Editing an antibody Fv against a small Rhodobacterales protein

The target was a putative small protein from Rhodobacterales.

Target sequence: MDTKVAMQGFDLTAKKQIVYVRPVRVKDLPQEVRDQAGGREVLYEVARPDGEQLALTGDRDTAYFLARENDLAPVTLH

Starting heavy chain (HC) and light chain (LC), each numbered sequentially: VH: EVQLQQSGTVLARPGASVKMSCKASGYTFTSYFIHWVKQRPGQGLEWIGTIFPEDGFISYNQKFKGKAKLTAVTSASTAYMEVSSLTNEDSAVYYCTRIRVSLKYPEAYWGQGTSVTVSS VL: DVLMTQTPLSLPVSLGDQASISCRSSQSLILFLGFNSLEWYLQKPGQSPKLLIYKVSNRYSGVPDRFSGSGSGTDFTLKISRVEAEDLGVYYCFQLGSGSTFGGGTKLEIK

A model of the two together, with the target as the first chain:
């Protein structure tokens, strides 16, 4: 009783919230975001499955890093 | 108490490789990035790269690709860095660090550093 | 890669002076609030670096209020309103958000 079941009937490896790391086109973003894109055509978002955008970054590795640093489980999409 | 204990001083010859260790304690090793940082005598800090031990994700500074190799052994709570083809330019103190960038709880824990001296 | 340029490289001061250290990035950092990870570290001789400021302007635990950070976009500043002896050492900016990079360092030293 010292594994998953003993942990209050929940899996203690309980799934961290899944988020998606995916490219987004700068032209599809609001103007105030485009003004900060620094000439990039693509940014990378960290988003919840329901579409809520949590972060935008300049590269995929940074998005992955930030998701993990905030206890989220990133899934990389293309 | 979070601790990062690094391996001891290394004296090495040009052309050799050195593998140094960073043993973590006081936290869940697999759940945090370990970063590696180089500092030559009298010089600034250079970020080498990072590893996420849970899944082996690695990101390198482009300058260090092919020069440094990051690994981790989760059963030993230990991260490793191997620096290959040593030259005098590789003589430095190398730090491992657990830097956490969080919306609420930033953390920065540094190892004591491993000194590497490459002598011709 | 993002280049972080610190100025000045050396900053001689008298105790009690105000000090100002600049860090400039070659590209705009972090586009989304709350994930801008520009940090400032102090390294004293023989010691590992210690975190002073995170997310541009937030003081880390135990850091005196004479330290303040500011900036946005490509330009960031660390100010020390009244320098004390324990403030001497080398200051580094560090960014996360387009890769990770340290600035070249600024040595704060007594005139």
């Amino acid at each position: 009783m010292d594994t998953k079941v003993a942990m209050q009937g929940f899996d203690l490896t309980a799934k961290k919230q899944i988020v998606y790391v995916r490219p987004v086109r700068v032209k599809d973003l609001p103007q105030e975001v485009r003004d900060q894109a620094g000439g990039r055509e693509v940014l990378y978002e960290v988003a919840r499955p329901d579409g809520e955008q949590l972060a935008l970054t300049g590269d995929r590795d940074t998005a992955y890093f930030l998701a993990r640093e905030n206890d989220l489980a990133p899934v990389t999409l293309h | 108490e979070v601790q990062l204990q690094q391996s001891g001083t290394v004296l090495a010859r040009p052309g050799a490789s050195v593998k140094m260790s960073c043993k973590a304690s006081g936290y869940t090793f697999t759940s945090y990035f370990i970063h590696w940082v180089k500092q030559r005598p009298g010089q600034g800090l250079e970020w080498i790269g990072t590893i996420f031990p849970e899944d082996g994700f690695i990101s390198y500074n482009q300058k260090f690709k092919g020069k440094a190799k990051l690994t981790a052994v989760t059963s030993a709570s230990t991260a490793y860095m191997e620096v290959s083809s040593l030259t005098n330019e590789d003589s430095a103190v190398y730090y491992c660090t657990r830097i956490r960038v969080s919306l609420k709880y930033p953390e920065a824990y540094w190892g004591q550093g491993t000194s590497v001296t490459v002598s011709s | 890669d993002v280049l972080m340029t610190q100025t000045p490289l050396s900053l001689p001061v008298s105790l009690g002076d105000q000090a100002s250290i600049s860090c400039r990035s070659s590209q705009s950092l972090i586009l989304f609030l709350g994930f801008n990870s520009l940090e400032w570290y102090l390294q004293k001789p023989g010691q590992s670096p210690k975190l002073l400021i995170y997310k541009v302007s937030n003081r880390y635990s135990g850091v005196p209020d004479r330290f303040s950070g500011s900036g946005s976009g490509t330009d960031f500043t660390l100010k020390i309103s009244r320098v004390e002896a324990e403030d001497l050492g080398v200051y580094y900016c560090f960014q996360l958000g387009s890769g990770s990079t340290f600035g070249g360092g600024t040595k704060l030293e007594i005139k």

All structures and binding effects were computed rather than measured.

The first mutant combined HC D55→Q, HC F57→I and LC F35→M, and was predicted to perform worse than the parent, meaning the best design so far. HC D55 had formed a salt bridge with target R68 and a hydrogen bond with Y64, while HC F57 lay against target D61 and Y64. LC F35 had no stable contact. The mutant could not be placed reliably, so the lost charge was only a possible cause.

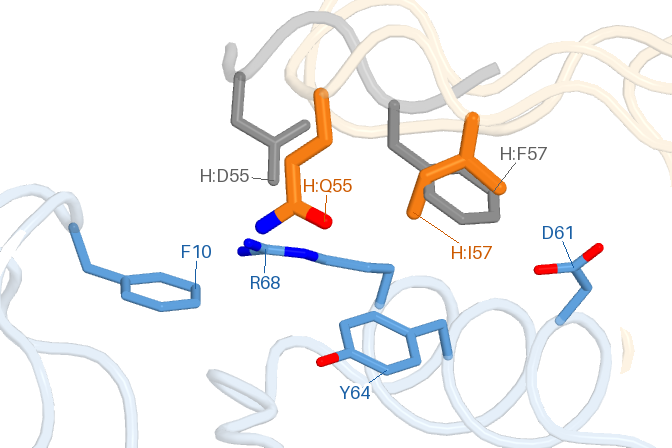
HC D55→Q and HC F57→I near target D61, Y64 and R68, with old side chains gray, new ones orange and target residues blue. In every panel, a dashed line is a polar contact in that particular model; only those that persist from model to model count as bonds in the text.

With HC I99→F and LC G97→L, the binder was predicted to hold the target about as firmly, and the parent was kept. HC position 99 lost a faint contact with target E69, and the new leucine only grazed target T57 and T62. An added contact between LC L33 and target A55 brought no evident net benefit.

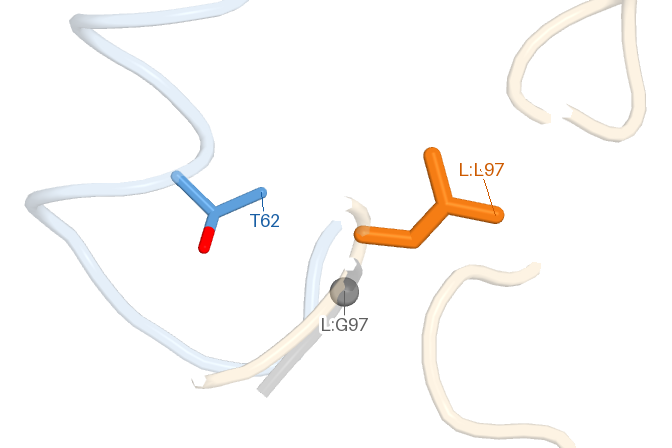
LC G97→L beside target T62.

HC F33→W with LC S28→L produced looser predicted binding than the parent. HC F33 had nestled among target Y64, F65, R68 and E69, whereas LC S28 only brushed target Q36. Tryptophan may have crowded the helix, but no dependable structure emerged to show it.

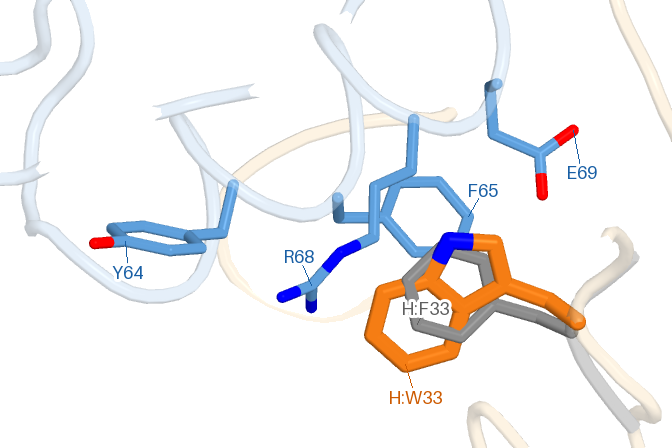
HC F33→W among target Y64, F65, R68 and E69.

The computed effect of HC F33→I with LC S98→K was to reduce binding. A branched side chain replaced the ring near target F65, and a long cation replaced a serine that just reached target D59 and T62. The resulting geometry was uncertain, and neither edit could be singled out.

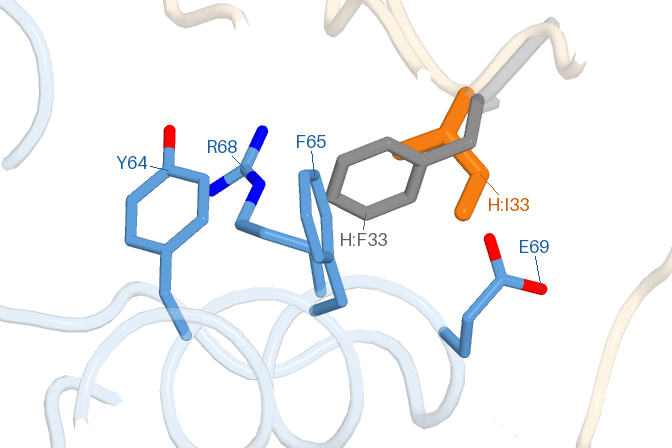
HC F33→I facing target Y64, F65, R68 and E69.

Following HC F52→W, HC F57→L and LC F32→L, the binder was expected to bind less tightly. The three phenylalanines had rested on target R68, on D61 and Y64, and on L54 and A55, respectively. Reshaping three packing surfaces together perhaps spoiled the fit, although the new contacts could not be established.

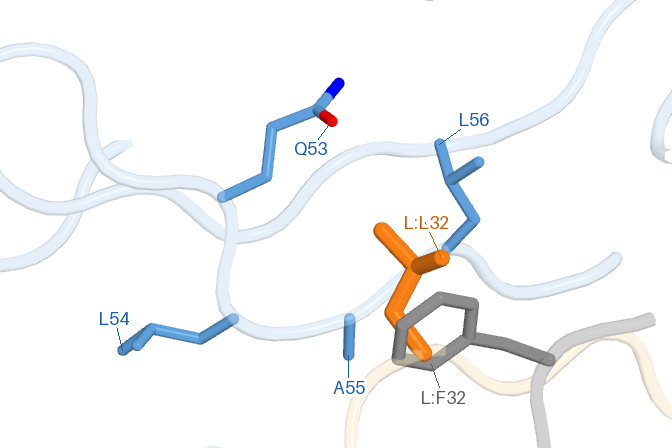
LC F32→L near target Q53, L54, A55 and L56.

With HC F52→L and HC S59→Q installed, the mutant was predicted to be a roughly equivalent binder and was not retained. The leucine kept only a trace of the ring's contact with target R68. The glutamine leaned on target D61, which serine had scarcely reached, and hydrogen-bonded to T62. The binder also shifted, and LC F32 met target N70, so gains and losses may have cancelled.

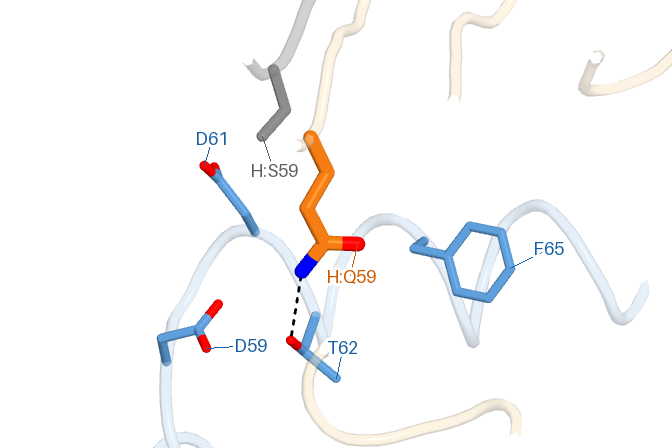
HC S59→Q beside target D59, D61, T62 and F65.

Against the target, the form carrying HC F33→Y and LC S98→Y performed worse than the parent in the prediction. It added a hydroxyl to the ring facing target Y64 and F65, and a large ring where serine had skimmed target D59 and T62. Crowding was plausible, but the complex was too uncertain to confirm it.

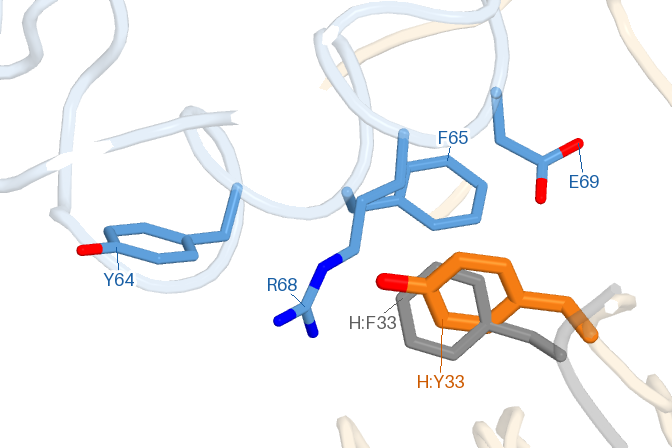
HC F33→Y against target Y64, F65, R68 and E69.

With HC F57→Y, LC G97→S and LC S98→K, the modelled binder held the target less firmly. HC F57 had covered target D61 and Y64, and both LC residues had lightly touched target T62. Lysine might seem suited to nearby target D59, yet neither mutant containing it settled into a credible complex.

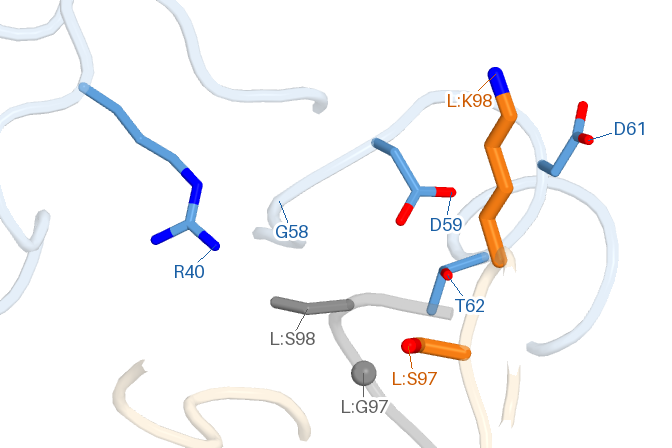
LC G97→S and LC S98→K overlaid on the parent's pose, near target G58, D59 and T62.

HC F33→V, HC L103→S and LC S98→Q together gave looser predicted binding. They removed the ring beside target F65, lengthened the side chain near target D59, and replaced a leucine whose backbone had hydrogen-bonded to target N70. Serine could in principle keep that bond, and without a reliable structure the decline went unexplained.

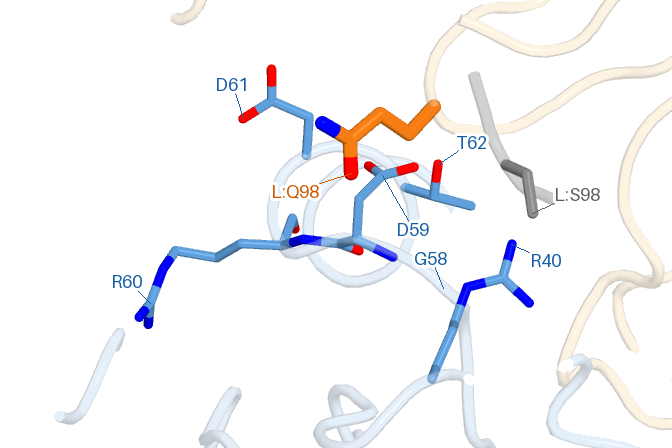
LC S98→Q overlaid on the parent's pose, near target G58, D59 and T62.

The combination of HC D55→V, HC S59→D and LC S98→A reduced predicted binding. Valine could not reproduce the polar bonds from HC D55 to target Y64 and R68, the new aspartate risked repelling target D61, and alanine removed a hydroxyl near target D59. Poorer charge matching was a reasonable inference, though the binding geometry remained unresolved.

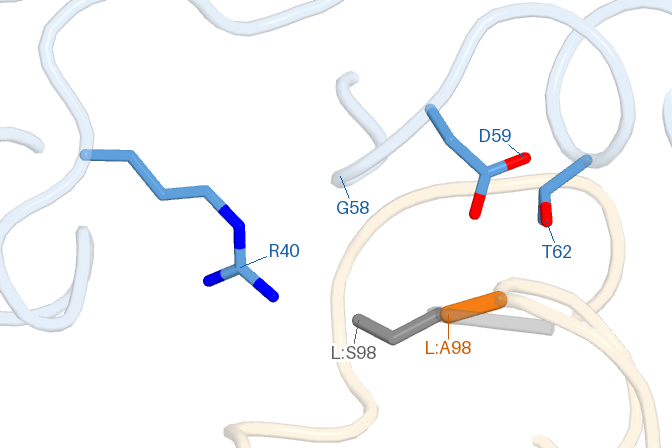
LC S98→A overlaid on the parent's pose, near target R40, G58, D59 and T62.

After HC F33→Y and HC F52→P, the binder was expected to bind less tightly than the parent. Both original rings had contacted target R68. Proline removed one and may have distorted its loop, but no trustworthy arrangement was found.

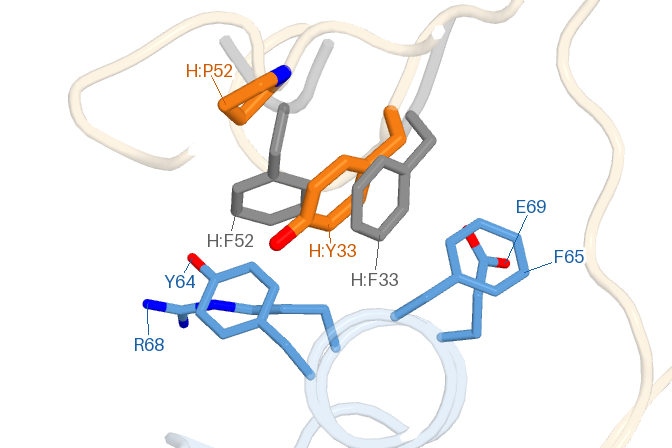
HC F33→Y and HC F52→P overlaid on the parent's pose, beside target Y64, F65, R68 and E69.

With HC F33→V, LC G97→E and LC S98→A installed, the mutant was predicted to be a superior binder and became the parent. HC V33 gave up target Y64 and R68, kept F65 and E69, and hydrogen-bonded to E69 through its backbone. Previously marginal LC positions now engaged target G58, LC E97 by a hydrogen bond between backbones and LC A98 by packing. HC F52 and HC S59 also reached target F65, while HC E54 switched its salt bridge from target R68 to K16 and LC F32 left target L54.

The valine and alanine had each appeared in a poorer mutant, which suggested that their value depended on the accompanying edits.

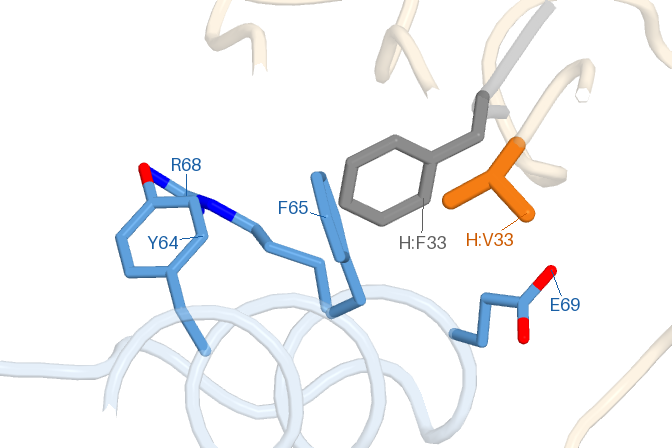
HC F33→V beside target Y64, F65, R68 and E69.

The form with HC F57→H and LC S28→Y was predicted to perform better than this parent, and both edits were carried forward. Histidine preserved the packing against target Y64 and F65 and added a hydrogen bond to D61, plausibly suiting a patch both aromatic and acidic. The tyrosine stayed against target Q36 but lost the serine's hydrogen bonds to Q36 and R40. Elsewhere, LC F32 regained target L54, while HC L103 and LC I30 lost packing with target N70 and R40, respectively. Neither edit was tested alone.

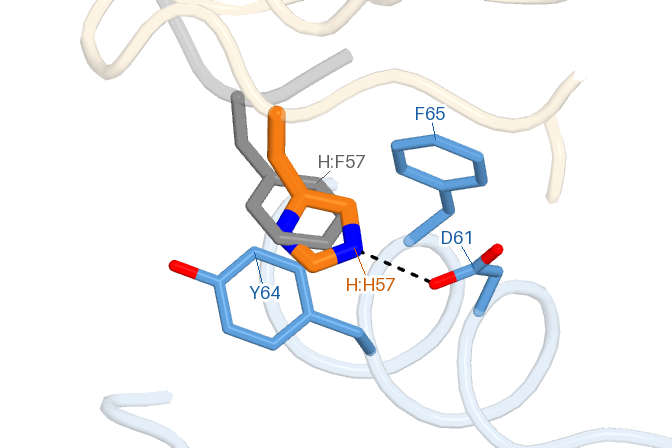
HC F57→H near target D61, Y64 and F65.

With HC I58→P and LC G99→P, the binder was predicted to hold the target far less firmly, and the parent stood. HC I58 had only grazed target D61 and F65, but the backbone of LC G99 had hydrogen-bonded to target D59 and T62. Proline lacks an amide hydrogen and restricts the backbone, so it may have broken those bonds or deformed either loop. The mutant's placement was too doubtful to tell.

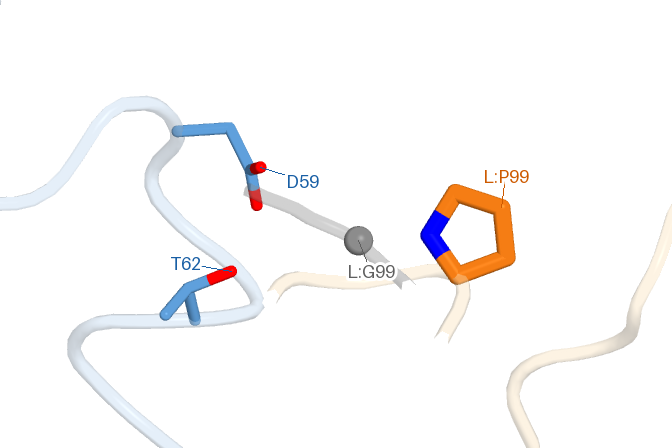
LC G99→P beside target D59 and T62.

HC V101→H with HC L103→F produced far tighter predicted binding, and this mutant became the parent. Histidine kept valine's packing against target F65 and L66 and its backbone bond to E69, adding a side-chain hydrogen bond to E69 and a backbone bond to N70. Whereas HC L103 had lacked a stable contact, phenylalanine lay against target L54, L66, N70 and L72. Covering these leucines and extending the polar network probably helped, though their contributions could not be separated.

HC R100, LC L33 and LC F35 gained contacts with target N70, Q53 and T57, respectively. HC D55 lost packing with target Y64, as did LC F32 with target Q53 and L54.

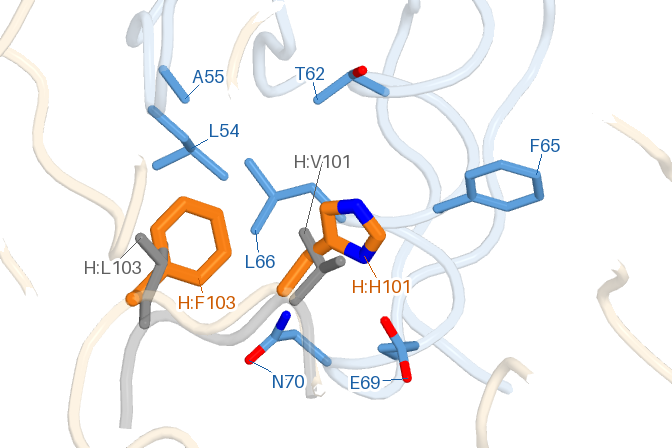
HC V101→H and HC L103→F among target L54, F65, L66, E69 and N70.

HC F52→Y, LC F32→Y and LC G99→T did essentially nothing to predicted binding and were not kept. HC Y52 still rested on target F65 and R68. LC Y32 retained target V33 and Q36, adding contact with E32 and a hydrogen bond to the V33 backbone, while LC E97 lost target T57. LC T99 preserved the backbone bonds to target D59 and T62, suggesting that glycine itself was dispensable.

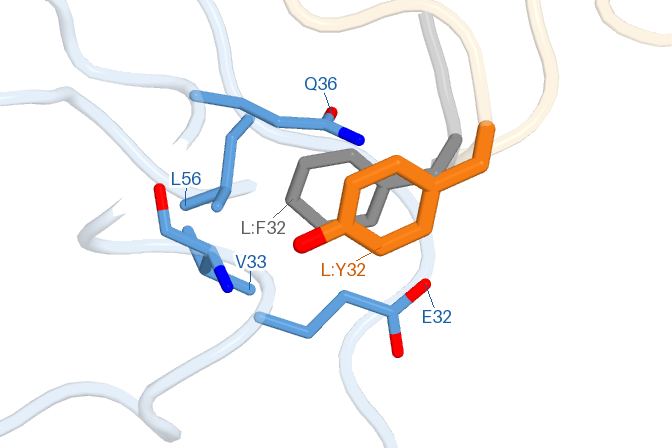
LC F32→Y near target E32, V33, Q36 and L56.

The best design carried HC F33→V, F57→H, V101→H and L103→F, with LC S28→Y, G97→E and S98→A. It was predicted to bind far better than the start.

Final sequence: VH: EVQLQQSGTVLARPGASVKMSCKASGYTFTSYVIHWVKQRPGQGLEWIGTIFPEDGHISYNQKFKGKAKLTAVTSASTAYMEVSSLTNEDSAVYYCTRIRHSFKYPEAYWGQGTSVTVSS VL: DVLMTQTPLSLPVSLGDQASISCRSSQYLILFLGFNSLEWYLQKPGQSPKLLIYKVSNRYSGVPDRFSGSGSGTDFTLKISRVEAEDLGVYYCFQLEAGSTFGGGTKLEIK

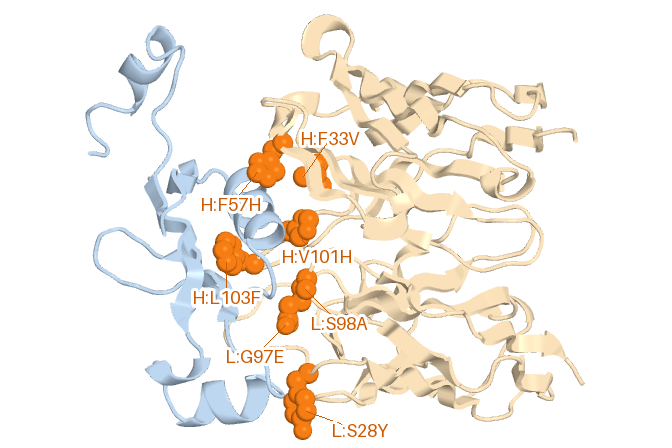
The final complex, with the target pale blue, the binder pale orange and side chains that differ from the start as orange spheres.

Overall, the predictions favored a binder that covered the target helix from D61 to N70 with both packing and polar contacts. Valine at HC 33 and an aromatic ring at HC 52 suited target F65, and histidines at HC 57 and HC 101 packed there while hydrogen-bonding to target D61 and E69. Phenylalanine at HC 103 covered the leucine patch, acids at HC 54 and HC 55 paired with target R68 in the final complex, and HC R100 bonded to target E69 and N70.

On the light chain, the favored design set rings at LC 28 and LC 32 against target Q36, and hydrophobic residues at LC 30, 33 and 35 against target L43, L56 and L66. Glutamate at LC 97 paired with target R40, a small alanine at LC 98 fitted against target G58, and the backbone of that loop bonded to target G58, D59 and T62. The predictions disfavored mutants with proline at HC 52, HC 58 or LC 99, a neutral residue at HC 55, a ring larger than phenylalanine at HC 33, or a long or bulky side chain at LC 98. Because every edit came with others, these preferences applied most securely to the combinations tested.